Side-chain substitutions in a nanobody against a YopX domain protein

The target was a YopX protein domain-containing protein from the Bacillus cereus group, and the sequence used may represent a single domain of it.

Target sequence: MRVNYRVWDKENNKWFKPTYEAYKGNLEELLLTANGDLVLRTIDGITHESSFPNRFEKVVFTGLLILKDGIEVAEKDIVHIVGVIPGVEMNDVGIVKFIDGSWMIEKIDGSNGWDLFQEGVEVEVIGNVFENPDLLKY

Starting nanobody: EVQLVESGGGLVQAGGSLRLSCAASGFISSISLSGWYRQAPGKQRVVVASITRKGYTMYPDSVKGRFTISRDNAKNTVYLQMNSLKPEDTAVYYCAKLVAGGYMEYHWGQGTQVTVSS

The predicted pose of the binder on its target:
């Protein structure tokens, strides 16, 4: 299993997509250093993310695949969890976060949540905090 | 492609009720969330109700207890029952559906006007 990520570009308000058209002067890609820092590569060279603080937000995929939708669940996705485990019925909406060493679904109000990886539940992605901030206004 | 058609808007006195409908056609098996949004003149479009594929509903405090979203899967139709209407509910109401895929994409209807007179 490999760790995947995507990058939200807060300046352009969209997911970063690389451009590999250097022959037209259009080269733009993000790279990770060994320390996990972002480096922007353009036709003019390489620039460390310290030169554009607060522009990029790196978002990690969790490894949980929702086959019916063809989606892998990512950090800061907004999800609906439904299921029954002993003594507990789940029917909640929350935000996927990595908390204290595990992937969790934190309820929108910030109260206690649920483990993302558990048996007896179904998880459905209904948005994310970047593209669907309206879902946080409840 | 999903096509959405809203109906049921109109003029109503304060305290009255309206029921909006949103009929969906086209390929709809990938819809993860349906919702109603409204936009008053000069304001941003804001959500007033959402319903997930498995029936979880969400409402902002401004309409909670007055508005009810529901769904008829056999008709591919989502409804918004609006009760105890107030003049501040006056807006164009839009049906929205979020299609799951490589990224989350909203599809919008054309909107229906709701006007609440005092």
């Amino acid at each position: 299993m490999r760790v995947n990520y995507r990058v939200w570009d807060k300046e352009n308000n969209k997911w970063f997509k690389p451009t590999y058209e250097a022959y037209k002067g259009n080269l733009e890609e993000l790279l990770l250093t060994a320390n996990g820092d972002l480096v922007l590569r353009t036709i003019d060279g390489i620039t460390h993310e310290s030169s554009f603080p607060n522009r990029f937000e790196k978002v990690v995929f969790t490894g949980l695949l929702i086959l019916k939708d063809g989606i892998e669940v990512a950090e800061k996705d907004i999800v609906h969890i439904v299921g029954v485990i002993p003594g507990v019925e789940m029917n909640d909406v929350g935000i996927v976060k990595f908390i204290d060493g595990s992937w969790m679904i934190e309820k929108i109000d910030g109260s206690n949540g649920w483990d993302l990886f558990q048996e007896g539940v179904e998880v459905e992605v209904i948005g994310n905090v970047f593209e669907n901030p309206d879902l946080l206004k409840y | 492609e999903v096509q959405l058609v809203e109906s049921g808007g109109g003029l109503v006195q304060a305290g009255g009720s309206l029921r909006l409908s949103c009929a969906a056609s086209g390929f709809i098996s990938s819809i993860s969330l349906s919702g109603w949004y409204r936009q008053a003149p000069g304001k941003q479009r804001v959500v007033v109700a959402s319903i997930t594929r498995k029936g979880y509903t969400m409402y902002p405090d401004s309409v909670k207890g007055r508005f009810t979203i529901s769904r008829d899967n056999a008709k591919n139709t989502v409804y918004l029952q609006m009760n105890s209407l107030k003049p501040e509910d006056t807006a164009v109401y839009y049906c929205a559906k979020l299609v799951a895929g490589g990224y989350m994409e909203y599809h919008w209807g054309q909107g229906t006007q709701v006007t609440v007179s005092s």

The site on the target included strand residues H80, V82, N91 to V93, E122 and E124 to N128, helical residues K68, D69, D134 and L135, and loop residues I71, E131, N132 and Y138. Both chains are numbered sequentially, so nanobody positions follow no antibody numbering scheme.

All structures and binding outcomes described here were predicted by computation, and none was measured. Each step altered the nanobody and was compared with the running best, which at first was the starting design.

Step 1. A100R, in CDR3, left predicted binding about the same. Alanine had rested against target D69, whereas arginine lay against target I71 and hydrogen-bonded to the backbone of V125. Nanobody S32 and Y103 gained contacts, but M104 lost its packing with target V125 and I126, so gains and losses may have cancelled. The substitution was not kept.

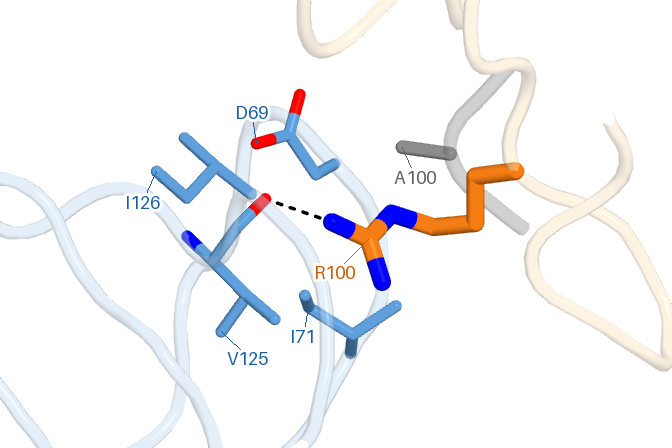
A100R, with the old side chain in gray, the new one in orange, and target D69, I71, V125 and I126 in blue. Here and below, any dashes link polar atoms that lie close in one sampled model; the description keeps to bonds found in a majority of the models.

Step 2. R53W and Y59W, both in CDR2, were predicted to diminish binding sharply. R53 had formed salt bridges with target D69 and E124, despite the nearby positive charge of K68, while Y59 only grazed target Y138. The variant could not be placed reliably on the target. Losing the salt bridges was a plausible cause, although neither substitution was tested alone.

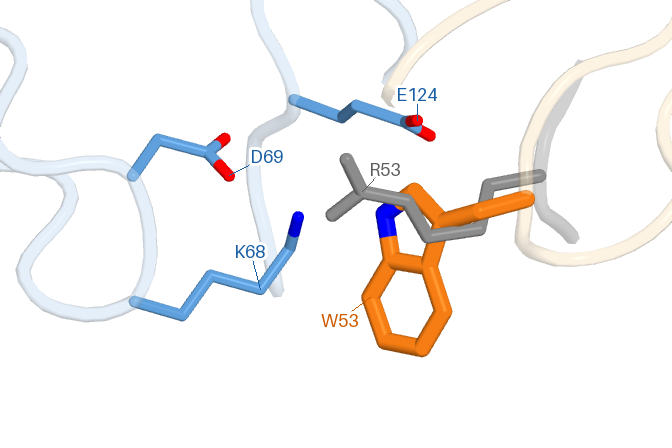
R53W with target K68, D69 and E124.

Step 3. With T52S and M58F in CDR2, the modelled interface deteriorated. T52 had hydrogen-bonded to target H80 and packed against H80 and I126, and M58 had lain against target V93 and Y138. One substitution removed a methyl group and the other replaced a flexible chain with a rigid ring, but no dependable binding geometry emerged to show their effects.

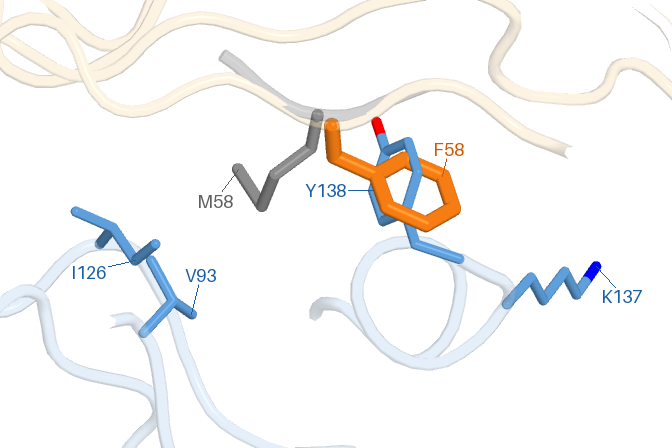
M58F, laid onto the earlier design's pose, with target V93, I126, K137 and Y138.

Step 4. T52N together with R53L was predicted to destabilize the complex severely. The nanobody's placement was again uncertain. Leucine could not reproduce the salt bridges from R53 to target D69 and E124, and asparagine lacked the compact, branched shape that threonine had presented to target H80 and I126. Either loss could have contributed.

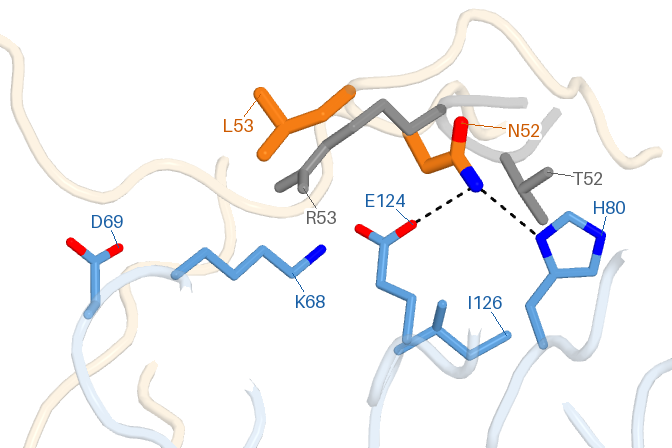
R53L and T52N with target K68, D69, H80, E124 and I126.

Step 5. T52S alone was predicted to diminish binding greatly, and it gave no trustworthy model of the complex. Serine retained a hydroxyl group, which suggested that threonine's methyl group mattered, either by packing against target H80 and I126 or by orienting the hydrogen bond. This substitution was enough to account for the decline in step 3, so M58F need not have been harmful.

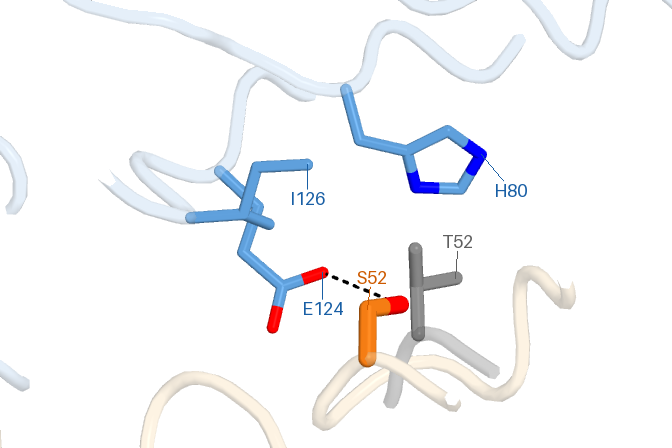
T52S with target H80, E124 and I126.

Step 6. S32V, in CDR1, was predicted to boost binding greatly. Serine had made only glancing contact with target E124 to I126, whereas valine packed against I126. A small nonpolar side chain probably covered this hydrophobic strand residue better than a hydroxyl did. Nanobody K54 also gained packing with target E124, and Y103 with target K14 and E131. The variant became the running best.

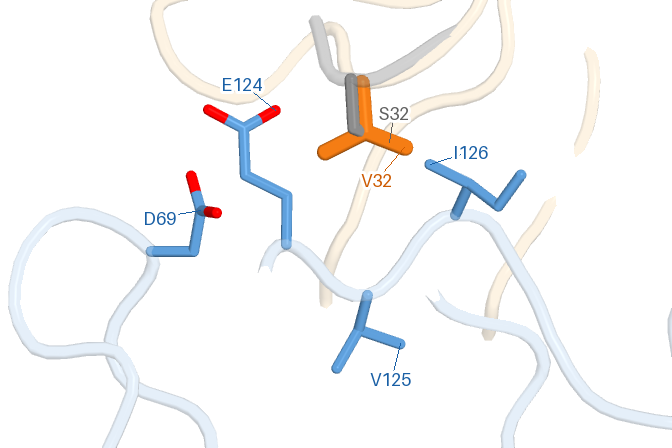
S32V with target D69, E124, V125 and I126.

Step 7. The modelled interface deteriorated badly with Y56R in CDR2 and G101R in CDR3. Y56 had spread across target H80, N91, D92 and V93, while G101 had scarcely reached target I71. The loss of the broad aromatic contact seemed the likelier cause, but without a reliable structure or separate variants, harm from R101 could not be excluded.

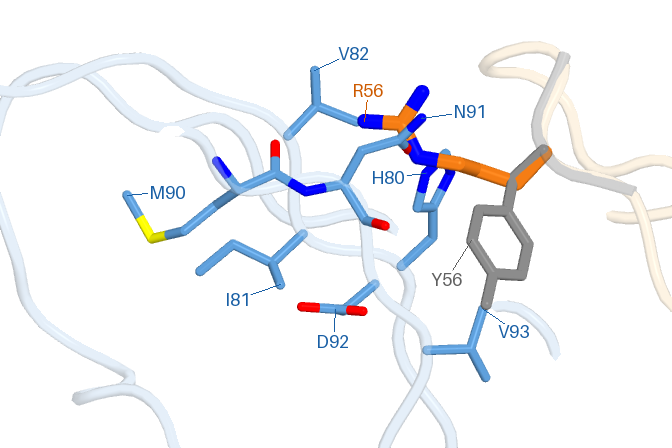
Y56R, laid onto the earlier design's pose, with target residues including H80, V82, N91, D92 and V93.

Step 8. S50G in CDR2 and G102E in CDR3 were predicted to stabilize the complex. G102 had only brushed target R6, W15 and E131, but glutamate formed a salt bridge with target K17. Glycine at position 50 gave up a hydrogen bond to target Y138, and nanobody L98 gained contact with target N132. The new charge pair may have outweighed the lost bond, though the two substitutions were not separated. Both were carried forward.

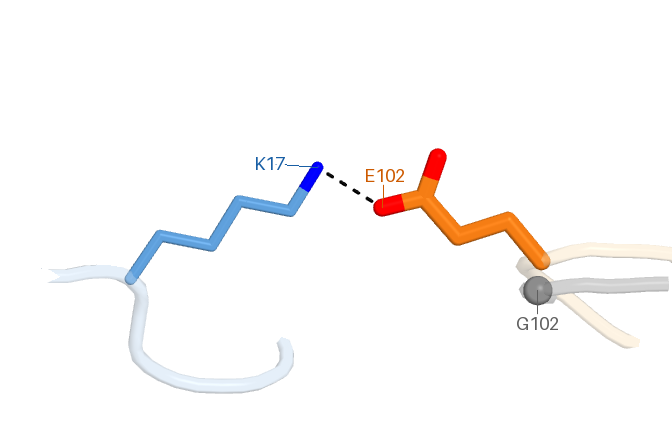
G102E with target K17.

Step 9. V32I was predicted to destabilize the complex markedly. Isoleucine still touched target I126, but three other nanobody residues lost packing: L33 with target L135, T52 with target I126, and K54 with target V82. The extra carbon probably pushed neighbouring surfaces apart, implying a tight size limit at this position. Valine was retained.

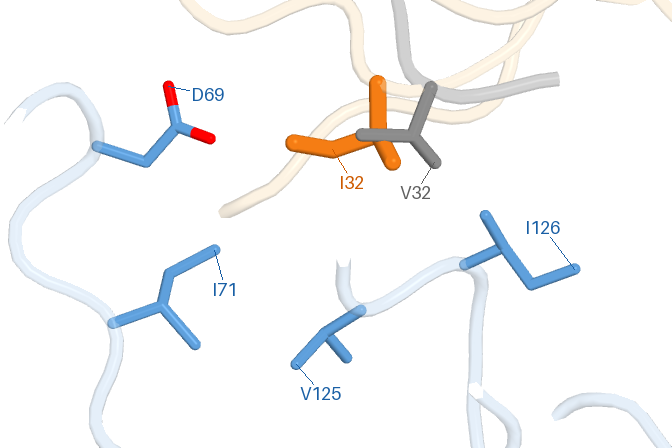
V32I with target D69, I71, V125 and I126.

Step 10. With G55D in CDR2 and L98I in CDR3, the modelled interface improved. Residue 98 moved from polar target N132 to L135, a more natural partner for an aliphatic side chain. Nanobody L33 shifted from target L135 to I126, and K54 gained a salt bridge with target E124. Residue 55 made no persistent contact before or after, so the contacts did not explain any part it played. The double variant became the running best.

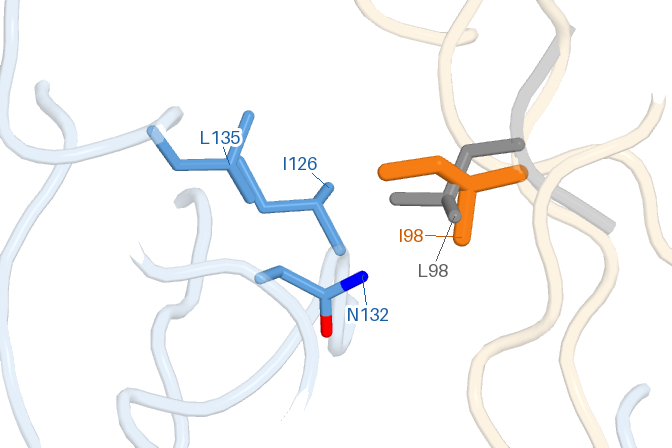
L98I with target I126, N132 and L135.

Step 11. Y103E and M104F, in CDR3, made little difference to predicted binding. E103 still lay against target W15, but it lost tyrosine's hydrogen bond to that residue's backbone and brought a negative charge close to target E131. F104 added contact with target I71 but lost a backbone hydrogen bond to N132, and the salt bridge from nanobody E102 to target K17 disappeared. Extra packing, including that of nanobody L33 and V47, may have offset these costs. Neither substitution was kept.

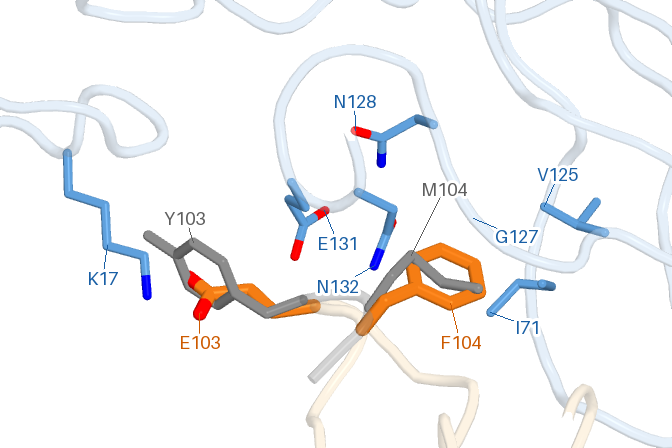
M104F and Y103E with target residues including K17, I71, V125, E131 and N132.

Step 12. L33K in CDR1, combined with G101K in CDR3, was predicted to diminish binding. K33 reached target L135 and hydrogen-bonded to Y138, but it gave up leucine's contact with target I126. K101, like glycine, hardly met target I71. Placing a charge among hydrophobic residues may have cost more than the hydrogen bond returned, although the loss of a flexible glycine could also have mattered.

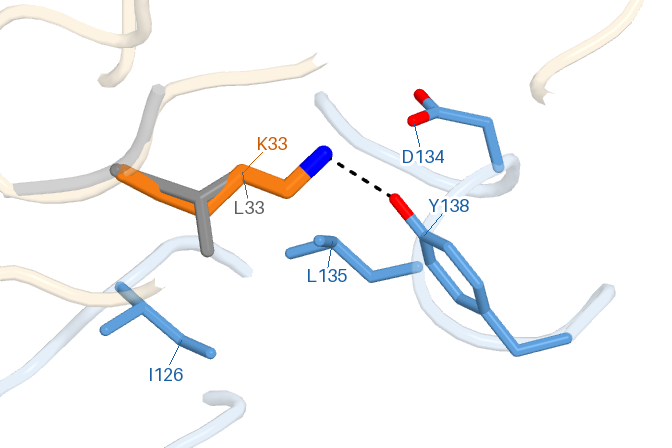
L33K with target I126, D134, L135 and Y138.

Step 13. M58L and I98E caused a steep deterioration of the modelled interface. Leucine preserved the contact with target Y138, while E98 exchanged packing against target L135 for a hydrogen bond to N132. Nanobody Y37 lost its packing with target D134, K54 lost its salt bridge with target E124, and L33 slipped from target I126 to L135. A carboxylate beside a hydrophobic patch was the more likely cause, but it was not tested alone.

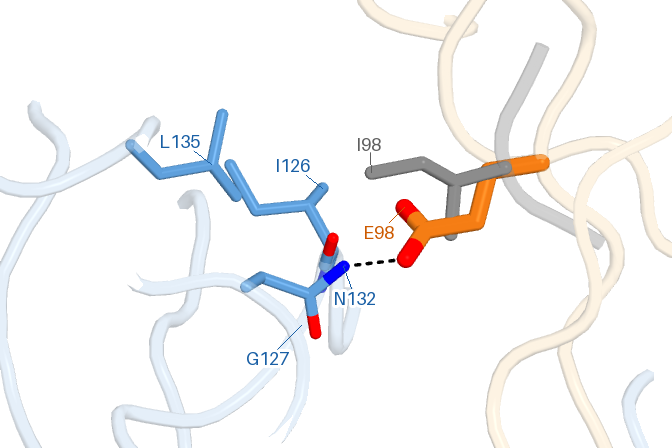
I98E with target I126, G127, N132 and L135.

Step 14. G101A and M104R were predicted to destabilize the complex. Arginine kept most of methionine's contacts and hydrogen-bonded to the backbone of target V125, but it no longer packed against I126. A101 made no lasting contact. Nanobody I98 and Y103 lost packing with target L135 and E131, respectively. New hydrogen bonds from nanobody Y56 and Y103 apparently did not compensate for the lost packing or for any stiffening of the loop.

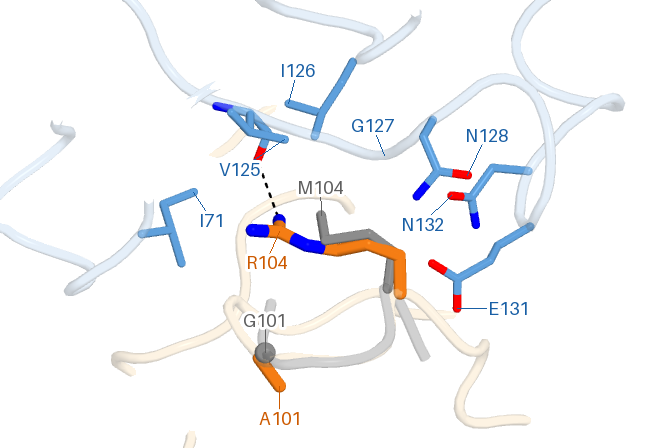
M104R and G101A with target residues including I71, V125, I126, G127 and E131.

Step 15. M104F alone left the predicted stability of the complex essentially unchanged. Phenylalanine preserved methionine's contacts and added target I71, and nanobody Y56 gained a hydrogen bond to target D92. In exchange, nanobody T52 lost packing with target I126, and K54 with target E122. Position 104 thus appeared to accept either large hydrophobic residue. The running best kept methionine.

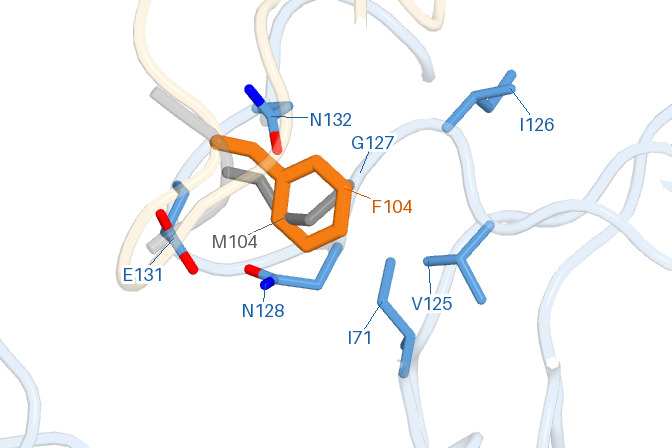
M104F with target I71, V125 to N128, E131 and N132.

Step 16. Predicted binding diminished with R53H and Y103L. Histidine lost the salt bridges to target D69 and E124 and only skimmed K68 and E124. Leucine stayed against target E131 but lost both the packing and the backbone hydrogen bond with target W15. Nanobody L33 and T52 also came away from target I126. Either substitution could have been responsible, and neither was kept.

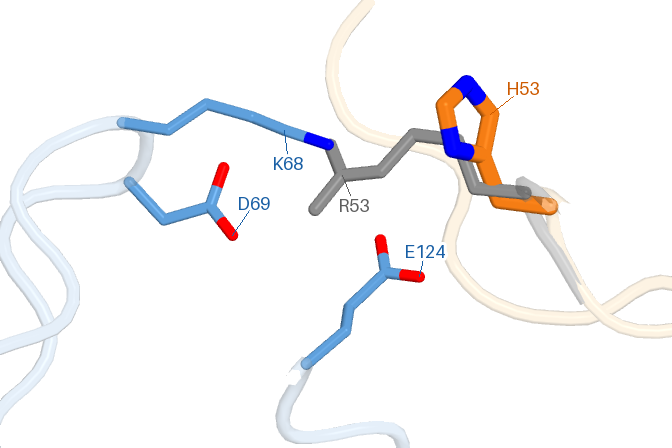
R53H with target K68, D69 and E124.

The best design of the series was the variant from step 10, carrying S32V, S50G, G55D, L98I and G102E. It ranked far above the starting nanobody, and its interface was predicted with confidence.

Final nanobody: EVQLVESGGGLVQAGGSLRLSCAASGFISSIVLSGWYRQAPGKQRVVVAGITRKDYTMYPDSVKGRFTISRDNAKNTVYLQMNSLKPEDTAVYYCAKIVAGEYMEYHWGQGTQVTVSS

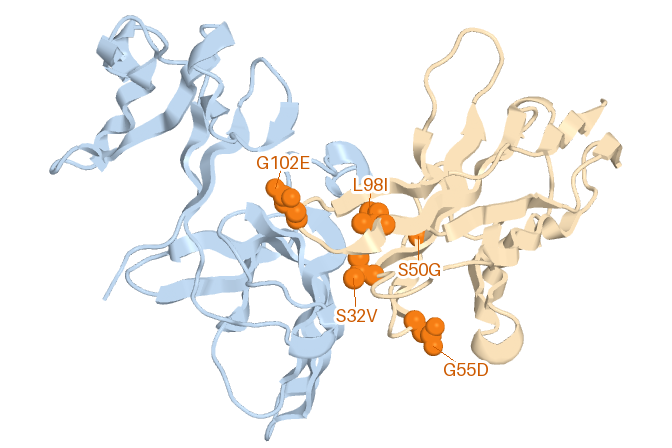
The final complex, with the target in pale blue, the nanobody in pale orange, and side chains that differ from the start as orange spheres.

The predictions favored a binder that covered target I126 and L135 with closely fitting nonpolar side chains: valine at 32, leucine at 33, isoleucine at 98, and methionine or phenylalanine at 104. Beside this patch they favored threonine at 52 against target H80. Tyrosines were retained at 56, over target H80 and N91 to V93, and at 103, against target W15. Complementary charges completed the site, with binder R53 and K54 facing target D69, E122 and E124, and binder E102 facing target K17. Only positions 32, 52 and 104 among these were tested singly, so the other preferences were less certain. Binder K54 was never varied, nor were Y37, V47, P60 and Y106, which met target N132, D134 and Y138.

The predictions disfavored even one extra carbon on binder V32 or one fewer on T52. Variants also fared worse when they placed a charge at 33, 98 or 104, or replaced R53 or Y56, although each such change came with a second substitution. Around the target's hydrophobic patch, preserving close packing was generally favored over trading it for new hydrogen bonds.